The nanobody covered a patch of the bacterial protein TonB where a helix runs out into an aromatic-rich loop, next to a strand near the C-terminus.

Target sequence: MKICLLTLVLLSGGVFATDSENCDSGFPISAARQGIEGFVQLGFDISTEGKPVNIKVIKSEPEGVFDAPAICALSKWQYKPKIVNGVAVTETGVKVQLDWDLE

Starting nanobody: QLQLVESGGGLVQPGGSLRLSCEASGFTFSIKSDAWYRQAPGKQRELVALITSGGLKNYADSVKGRFTISRDNAKNTVYLQMNSLRPEDTAIYYCAKSDGYYYQDFGEYWGKGTPVTVSS

Modelled complex:
């Protein structure tokens, strides 16, 4: 059941990471004004509800510039949970690279 | 109503290139992301690439370094440049858009798909 929406369940037993709904995932304004592009590599787990949890920065370039918005963006994504023998399980050690480009 | 039309698919040799286009027409508010998904026969649909309204991009591991998503807002078009194509890239490719407050990985608006066949 959504907490109108799930701020949003995951968190198992119907809890959602409410901070992810209030965070800023946009291109940092100062970086955009300076023409700075970059990437963040994140490590995380996918919960039985398909939500990214335990998100950690593995590497970022430039260091520290895109970390917070990258974590914010990832926390809002929905994945398909891993199914083993018909049962959703937590998938650990997942990695993703998020790229920040300007036009 | 927002409508999405994919084009650019076709038959190509391994190692070749294709550029898919997704042209949007109609009107909607609050689109937060554009994405390409693909579905091979007998497989689950999978995310290939996404670009958010803030310019953040993500790629499936199987295509990283070979595919590039981009957007031309003046033309209301999202592109997928596919290089170094392999037989396992054979699928129907769908573009999708999500509207809403949060970035979700499921599109609320989908095109009809454009088939890509990479044949050795």
């Amino acid at each position: 059941m959504k907490i109108c929406l799930l701020t949003l369940v995951l968190l198992s037993g119907g809890v959602f990471a409410t901070d992810s709904e209030n965070c800023d995932s946009g291109f940092p304004i100062s970086a955009a004004r300076q023409g700075i592009e970059g990437f963040v590599q994140l490590g995380f787990d996918i919960s039985t509800e398909g939500k990214p949890v335990n998100i950690k920065v593995i590497k970022s370039e430039p260091e520290g510039v895109f970390d917070a918005p990258a974590i914010c963006a990832l926390s809002k994504w929905q994945y398909k949970p891993k199914i083993v023998n018909g049962v959703a399980v937590t998938e650990t050690g997942v990695k993703v690279q998020l790229d920040w480009d300007l036009e | 109503q927002l409508q999405l039309v994919e084009s650019g698919g076709g038959l190509v040799q391994p190692g070749g290139s294709l550029r898919l286009s997704c042209e949007a027409s109609g009107f909607t508010f609050s689109i937060k992301s554009d994405a390409w998904y693909r579905q091979a026969p007998g497989k689950q649909r999978e995310l290939v690439a996404l670009i958010t309204s803030g310019g953040l991009k993500n790629y499936a591991d199987s295509v990283k370094g070979r595919f590039t998503i981009s957007r031309d807002n003046a033309k209301n078009t999202v592109y997928l440049q596919m290089n170094s194509l392999r037989p396992e890239d054979t699928a129907i490719y769908y573009c999708a858009k999500s509207d809403g407050y949060y970035y979700q990985d499921f599109g609320e608006y989908w095109g009809k798909g454009t088939p890509v066949t990479v044949s050795s």

All structures and outcomes here were computed, and none was measured by experiment. At the start, CDR2 lay along the strand. Binder L56 rested on target L98 and W100, while binder K57 paired backbones with target D99 and formed a salt bridge to target D101. Binder N58 hydrogen-bonded to the backbone of target Q97 and, with binder L50 and Y103, leaned on target W77. Binder F106 lay against target Q78. Each mutant was built on and compared with the baseline, the best design up to that point.

Under L56→S, N58→A and Y103→P, predicted affinity fell sharply. No reliable complex could be modelled, so only the old contacts offered clues. Serine shortened the side chain facing target L98 and W100, alanine could not make the side-chain hydrogen bond to target Q97, and proline took an aromatic ring away from target W77. Any of these could have been responsible.

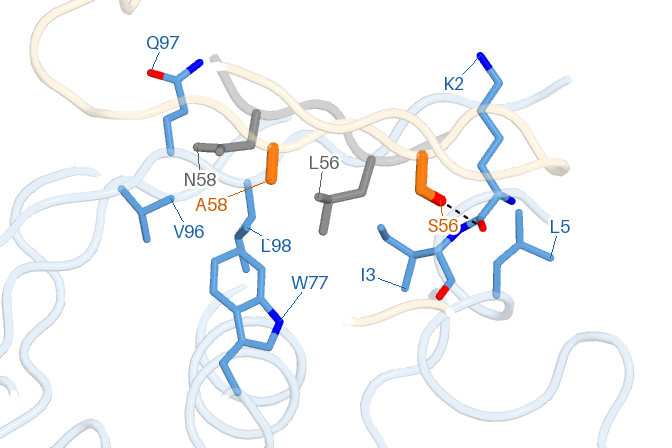
L56→S and N58→A near target W77, Q97 and L98, with old side chains in gray, new ones in orange and target residues in blue. Dashes in these pictures mark polar contacts in a single prediction; the discussion ignores those that don't recur across predictions.

Modelled binding after L56→I and K57→L was much weaker, and the binder's placement was uncertain. Leucine could not replace the lysine's salt bridge to target D101, and β-branched isoleucine may have fitted poorly against target L98 and W100.

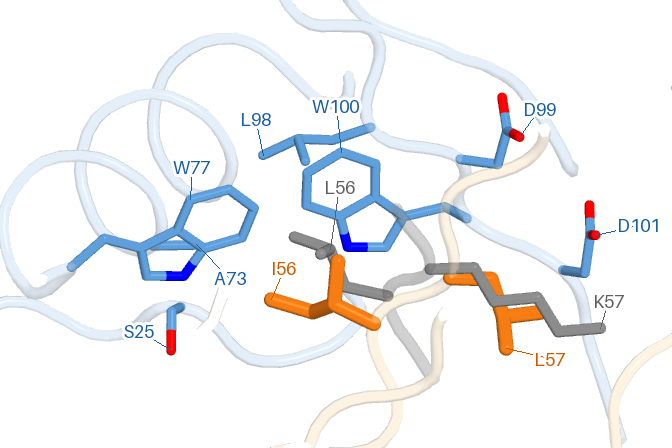
L56→I and K57→L beside target L98, D99, W100 and D101.

With L50→I, Y102→R and D105→H, the target was expected to be held far more weakly. Of the old residues, only L50 had a steady partner, target W77. The CDR3 substitutions made that loop more positive, but without a dependable pose the contacts did not explain the loss.

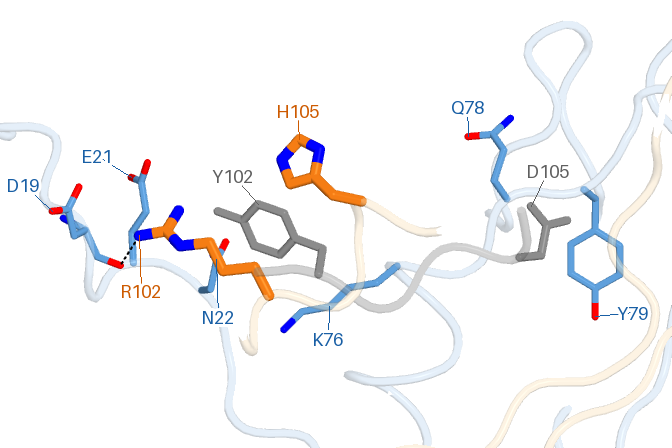
Y102→R and D105→H near target K76, Q78 and Y79.

Under T52→L, computed affinity held about steady. The threonine had made no consistent contact, and the longer leucine only grazed target W77, apparently too lightly to matter. The baseline kept its threonine.

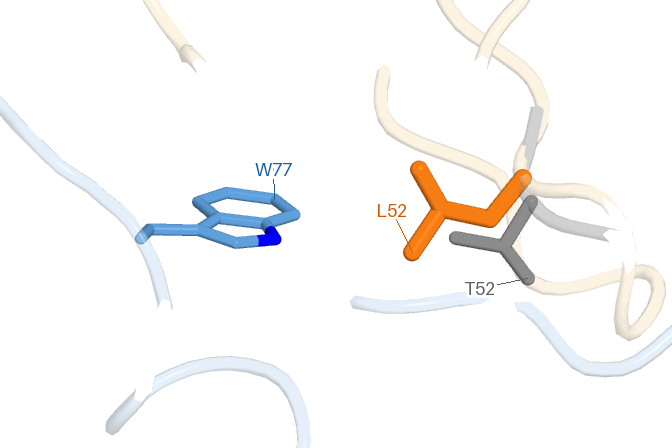
T52→L beside target W77.

Predicted binding after L56→V, Y103→D and F106→Y was far weaker. All three old side chains had lain against the target, and no trustworthy pose emerged for their replacements. A carboxylate in place of the ring beside target W77 was one plausible cost, and a shorter reach toward target L98 and W100 was another.

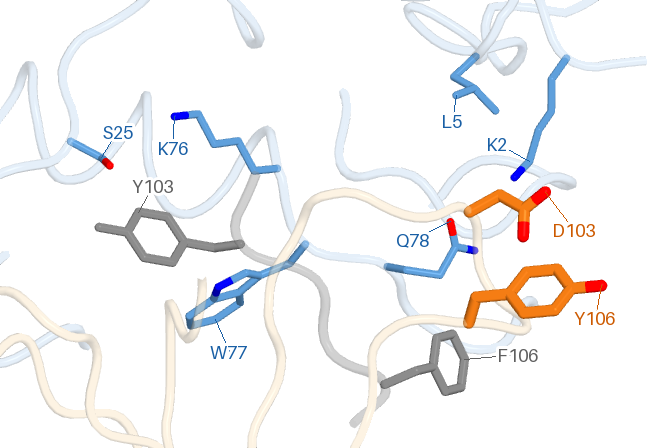
Y103→D and F106→Y, laid onto the earlier design's pose, near target K76, W77 and Q78.

With L56→A, Y101→D and Y103→A, the target was predicted to be held more tightly, and this mutant became the baseline. Binder A56 kept contact with target W100 but gave up L98. Binder D101 brushed target K76 and W77, where the tyrosine had had no steady partner. Although smaller, binder A103 now touched target Y79 as well as W77. Shedding bulky rings may have let CDR3 settle closer to the target loop, though no single substitution could be credited.

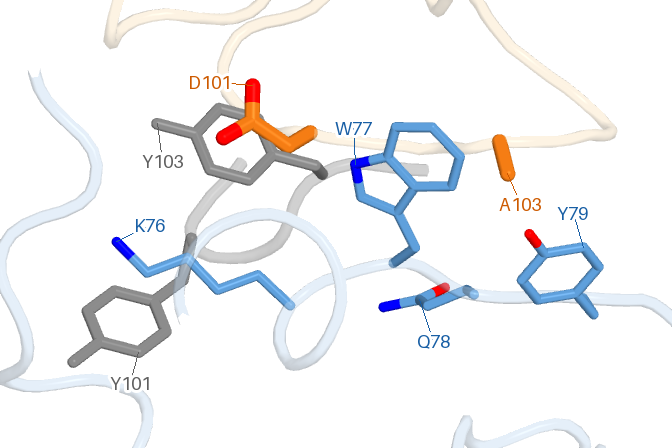
Y103→A and Y101→D near target K76, W77, Q78 and Y79, with the old binder laid onto the new pose.

Under N58→D alone, modelled affinity dropped steeply, and the complex could no longer be placed with confidence. Aspartate has nearly the shape of asparagine, but it is charged and its side chain cannot donate a hydrogen bond. It probably lost the bond to the backbone of target Q97 and paid to bury a charge beside target W77.

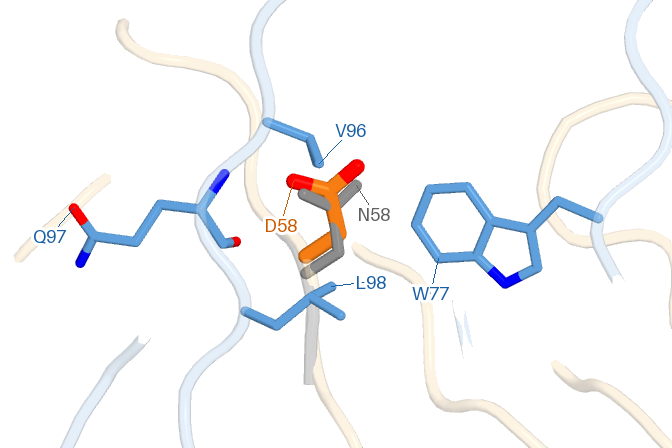
N58→D among target W77, V96, Q97 and L98.

Computed binding after Y102→H was weaker. In this baseline binder Y102 lay against target Q78, which the histidine scarcely reached. The smaller, more polar ring presumably covered less of the glutamine.

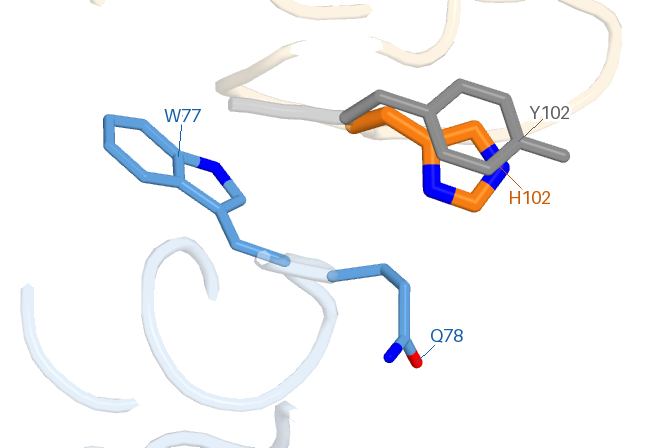
Y102→H beside target W77 and Q78.

With L50→V and K57→R, the predicted hold on the target was far looser, with no settled pose. Valine may have fallen short of target W77. Arginine kept the positive charge facing target D101 but changed its reach and shape, so either conservative-looking substitution could have mattered.

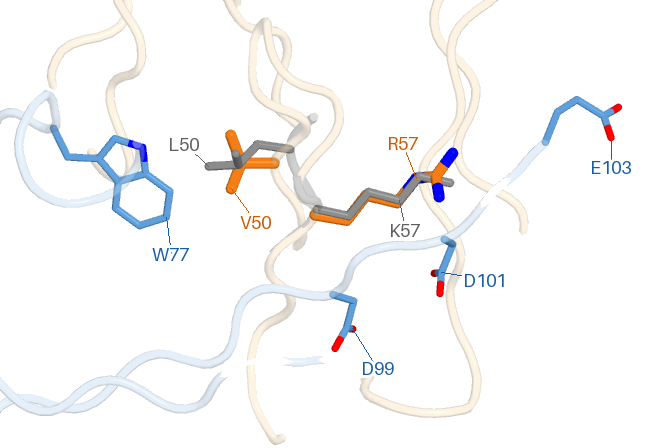
K57→R and L50→V near target W77, D99, D101 and E103.

Under N58→M and Y102→H, predicted affinity went down. Methionine lay against target W77 and V96 but made no hydrogen bond to Q97, and binder L50 came away from target W77. The histidine only skimmed target K76, W77 and Q78. Since Y102→H had already been costly alone, the methionine's share was unclear.

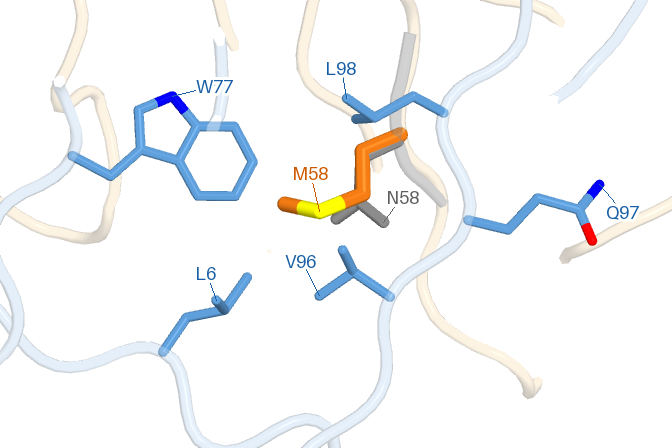
N58→M near target W77, V96 and Q97, with the old binder laid onto the new pose.

Modelled binding after A56→V and K57→T was much weaker, and no credible complex emerged. Threonine could not supply the salt bridge to target D101, a likely cost, although the branched valine next to target W100 may also have contributed.

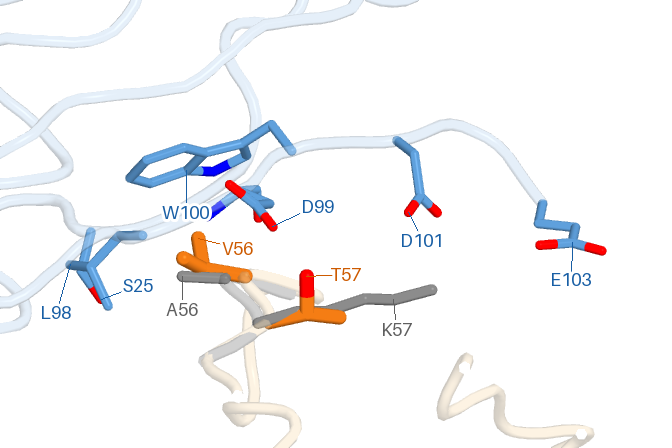
K57→T and A56→V, laid onto the earlier design's pose, near target D99, W100 and D101.

With G54→T and N58→H, the target was expected to be held much more weakly, in a pose too uncertain to interpret. Binder G54 had shared a backbone hydrogen bond with target F27, and threonine may not have tolerated the glycine's conformation. The histidine ring may equally have been unable to reproduce the asparagine's bond to target Q97.

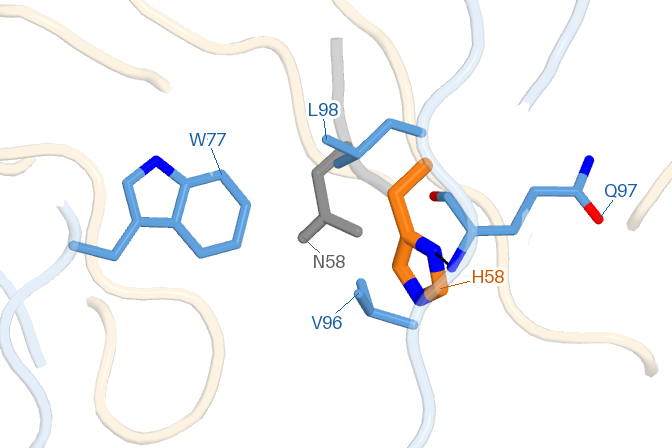
N58→H among target W77, V96, Q97 and L98.

Under Y59→R and Y102→P, computed affinity declined. The arginine formed a salt bridge with target D99, which the tyrosine had hardly touched. However, the proline sat against target W77 instead of Q78, and binder A103 lost its contacts with target W77 and Y79. The disturbance in CDR3 seemed to outweigh the new ion pair.

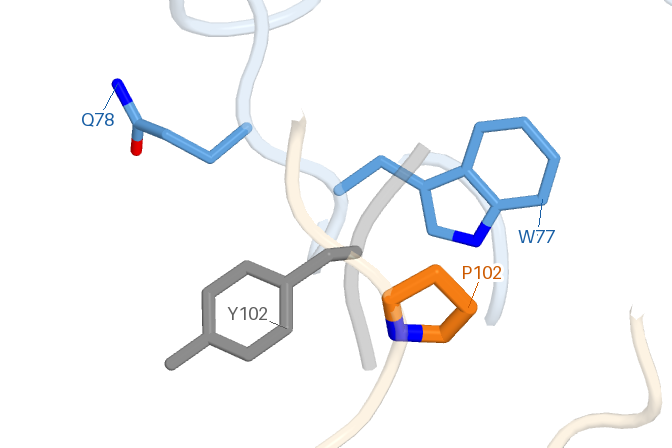
Y102→P beside target W77 and Q78.

Predicted binding after T52→L, now made on the baseline carrying A56, D101 and A103, was stronger, and the substitution was carried forward. Where threonine had just grazed target W77, leucine nestled against both W77 and L98, a natural hydrophobic match. CDR3 responded too. Binder D101 and A103 gained backbone hydrogen bonds with target Q78, and binder Q104 bonded to the backbone of target K80, while binder D105 left that lysine. The same substitution had been neutral in the starting design, so its value evidently depended on the intervening changes.

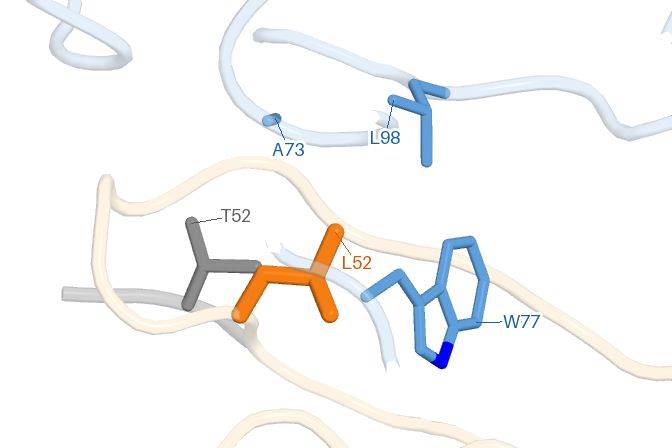
T52→L near target A73, W77 and L98.

With L50→I and F106→Y, the modelled hold on the target tightened, and both substitutions entered the baseline. Isoleucine met target W77 as leucine had. Binder F106 had by now been resting on target Y79 and K80, whereas the tyrosine made no steady contact, and binder K64 in the framework gained a salt bridge to target D99. The local contacts did not account for the improvement, which could not be assigned to either substitution.

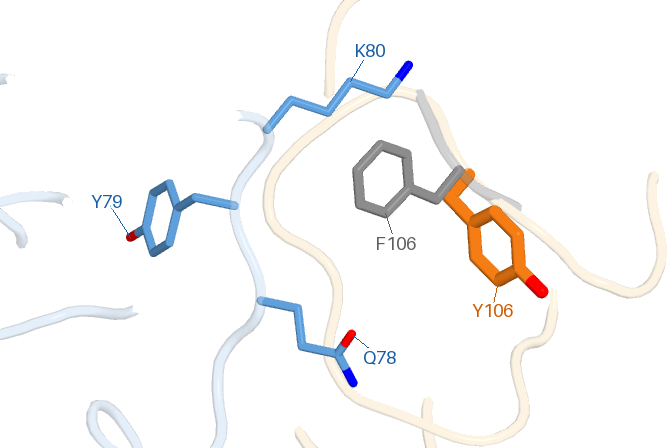
F106→Y near target Q78, Y79 and K80.

Under L52→T, N58→L and A103→Y, predicted affinity fell a long way. Binder T52 and Y103 made no lasting contact, and binder L58 lay on target V96 and L98 with no bond to Q97. All three positions had thus left target W77. Binder D101 and Y102 also lost their backbone hydrogen bonds to the target loop, suggesting that CDR3 had been displaced. A regained bond between binder G54 and target F27 did not compensate.

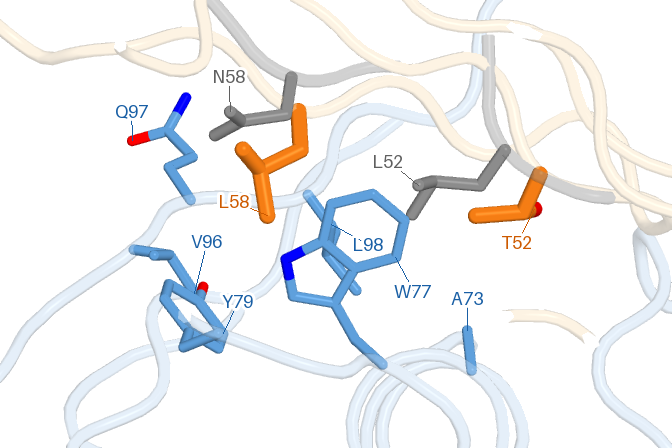
N58→L and L52→T near target W77, V96, Q97 and L98.

Computed binding after N58→S was about the same, and the baseline kept its asparagine. Serine preserved both the contact with target W77 and the hydrogen bond to the backbone of target Q97, suggesting that a small, neutral donor was what this position needed. The salt bridge from binder K64 to target D99 disappeared at little apparent cost.

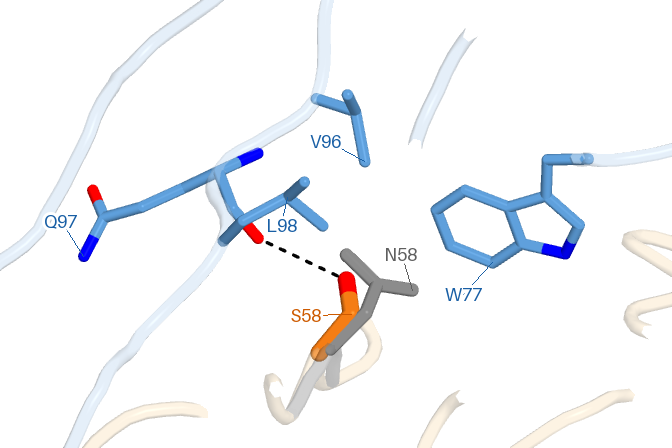
N58→S among target W77, V96, Q97 and L98.

With N58→I, A103→I and Q104→Y, the target was predicted to be held far more weakly. Binder I58 touched target W77, V96 and L98 but lacked the bond to Q97, and target L98 exchanged its contact with binder L52 for one with A56. Binder I103 merely brushed target Q78, while binder Y104 kept target Y79 but lost K80. The backbone bonds from binder D101 and Y102 went too. The added hydrophobic bulk apparently could not make up for the missing hydrogen bonds.

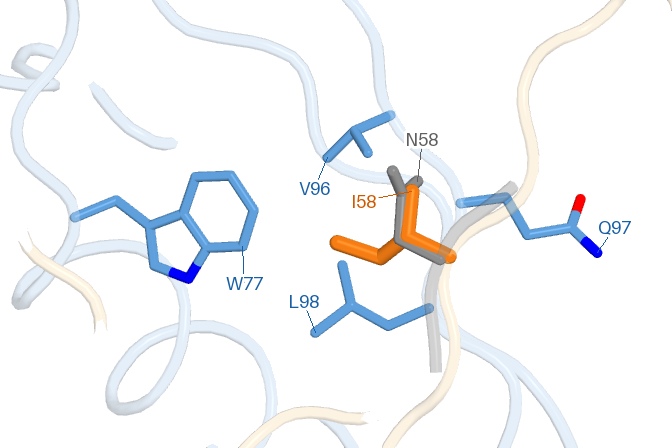
N58→I among target W77, V96, Q97 and L98.

The best design of the series carried L50→I, T52→L, L56→A, Y101→D, Y103→A and F106→Y. Its predicted binding ranked far above that of the start, and its interface was modelled with confidence.

Final sequence: QLQLVESGGGLVQPGGSLRLSCEASGFTFSIKSDAWYRQAPGKQRELVAIILSGGAKNYADSVKGRFTISRDNAKNTVYLQMNSLRPEDTAIYYCAKSDGDYAQDYGEYWGKGTPVTVSS

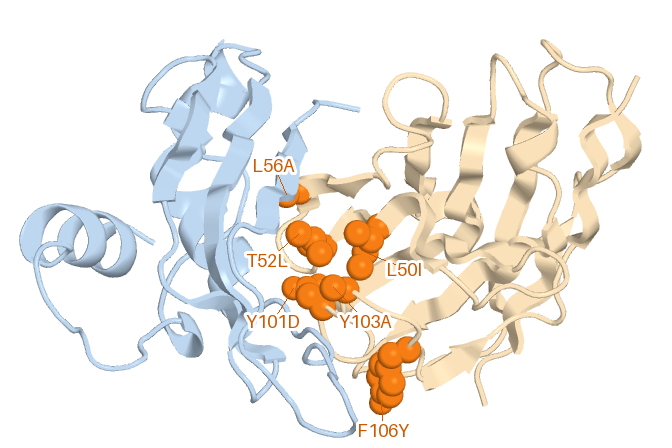
The whole final complex, with the target in pale blue, the binder in pale orange and the side chains that differ from the start as orange spheres.

Overall, the predictions favored a binder that surrounded target W77 and hydrogen-bonded to the backbone on both sides of it. In CDR2 this meant aliphatic side chains on that tryptophan: isoleucine or leucine at binder position 50, and leucine at 52, which also reached target L98. Position 58 was best served by asparagine or serine bonding to target Q97. Alanine sufficed at 56, and every well-ranked design kept binder K57 against target D99 and D101, although that lysine was never replaced alone.

In CDR3, the predictions favored a loop close enough to pair backbones with target Q78. This came with binder D101, tyrosine at 102, a small side chain at 103 and Q104 bonding to target K80. The clearest things to avoid were aspartate at binder position 58 and histidine at 102, each costly on its own. Hydrophobic residues at 58, β-branched ones at 56, replacement of K57 and renewed bulk at 103 also accompanied weaker predicted binding, though they were only seen alongside other substitutions.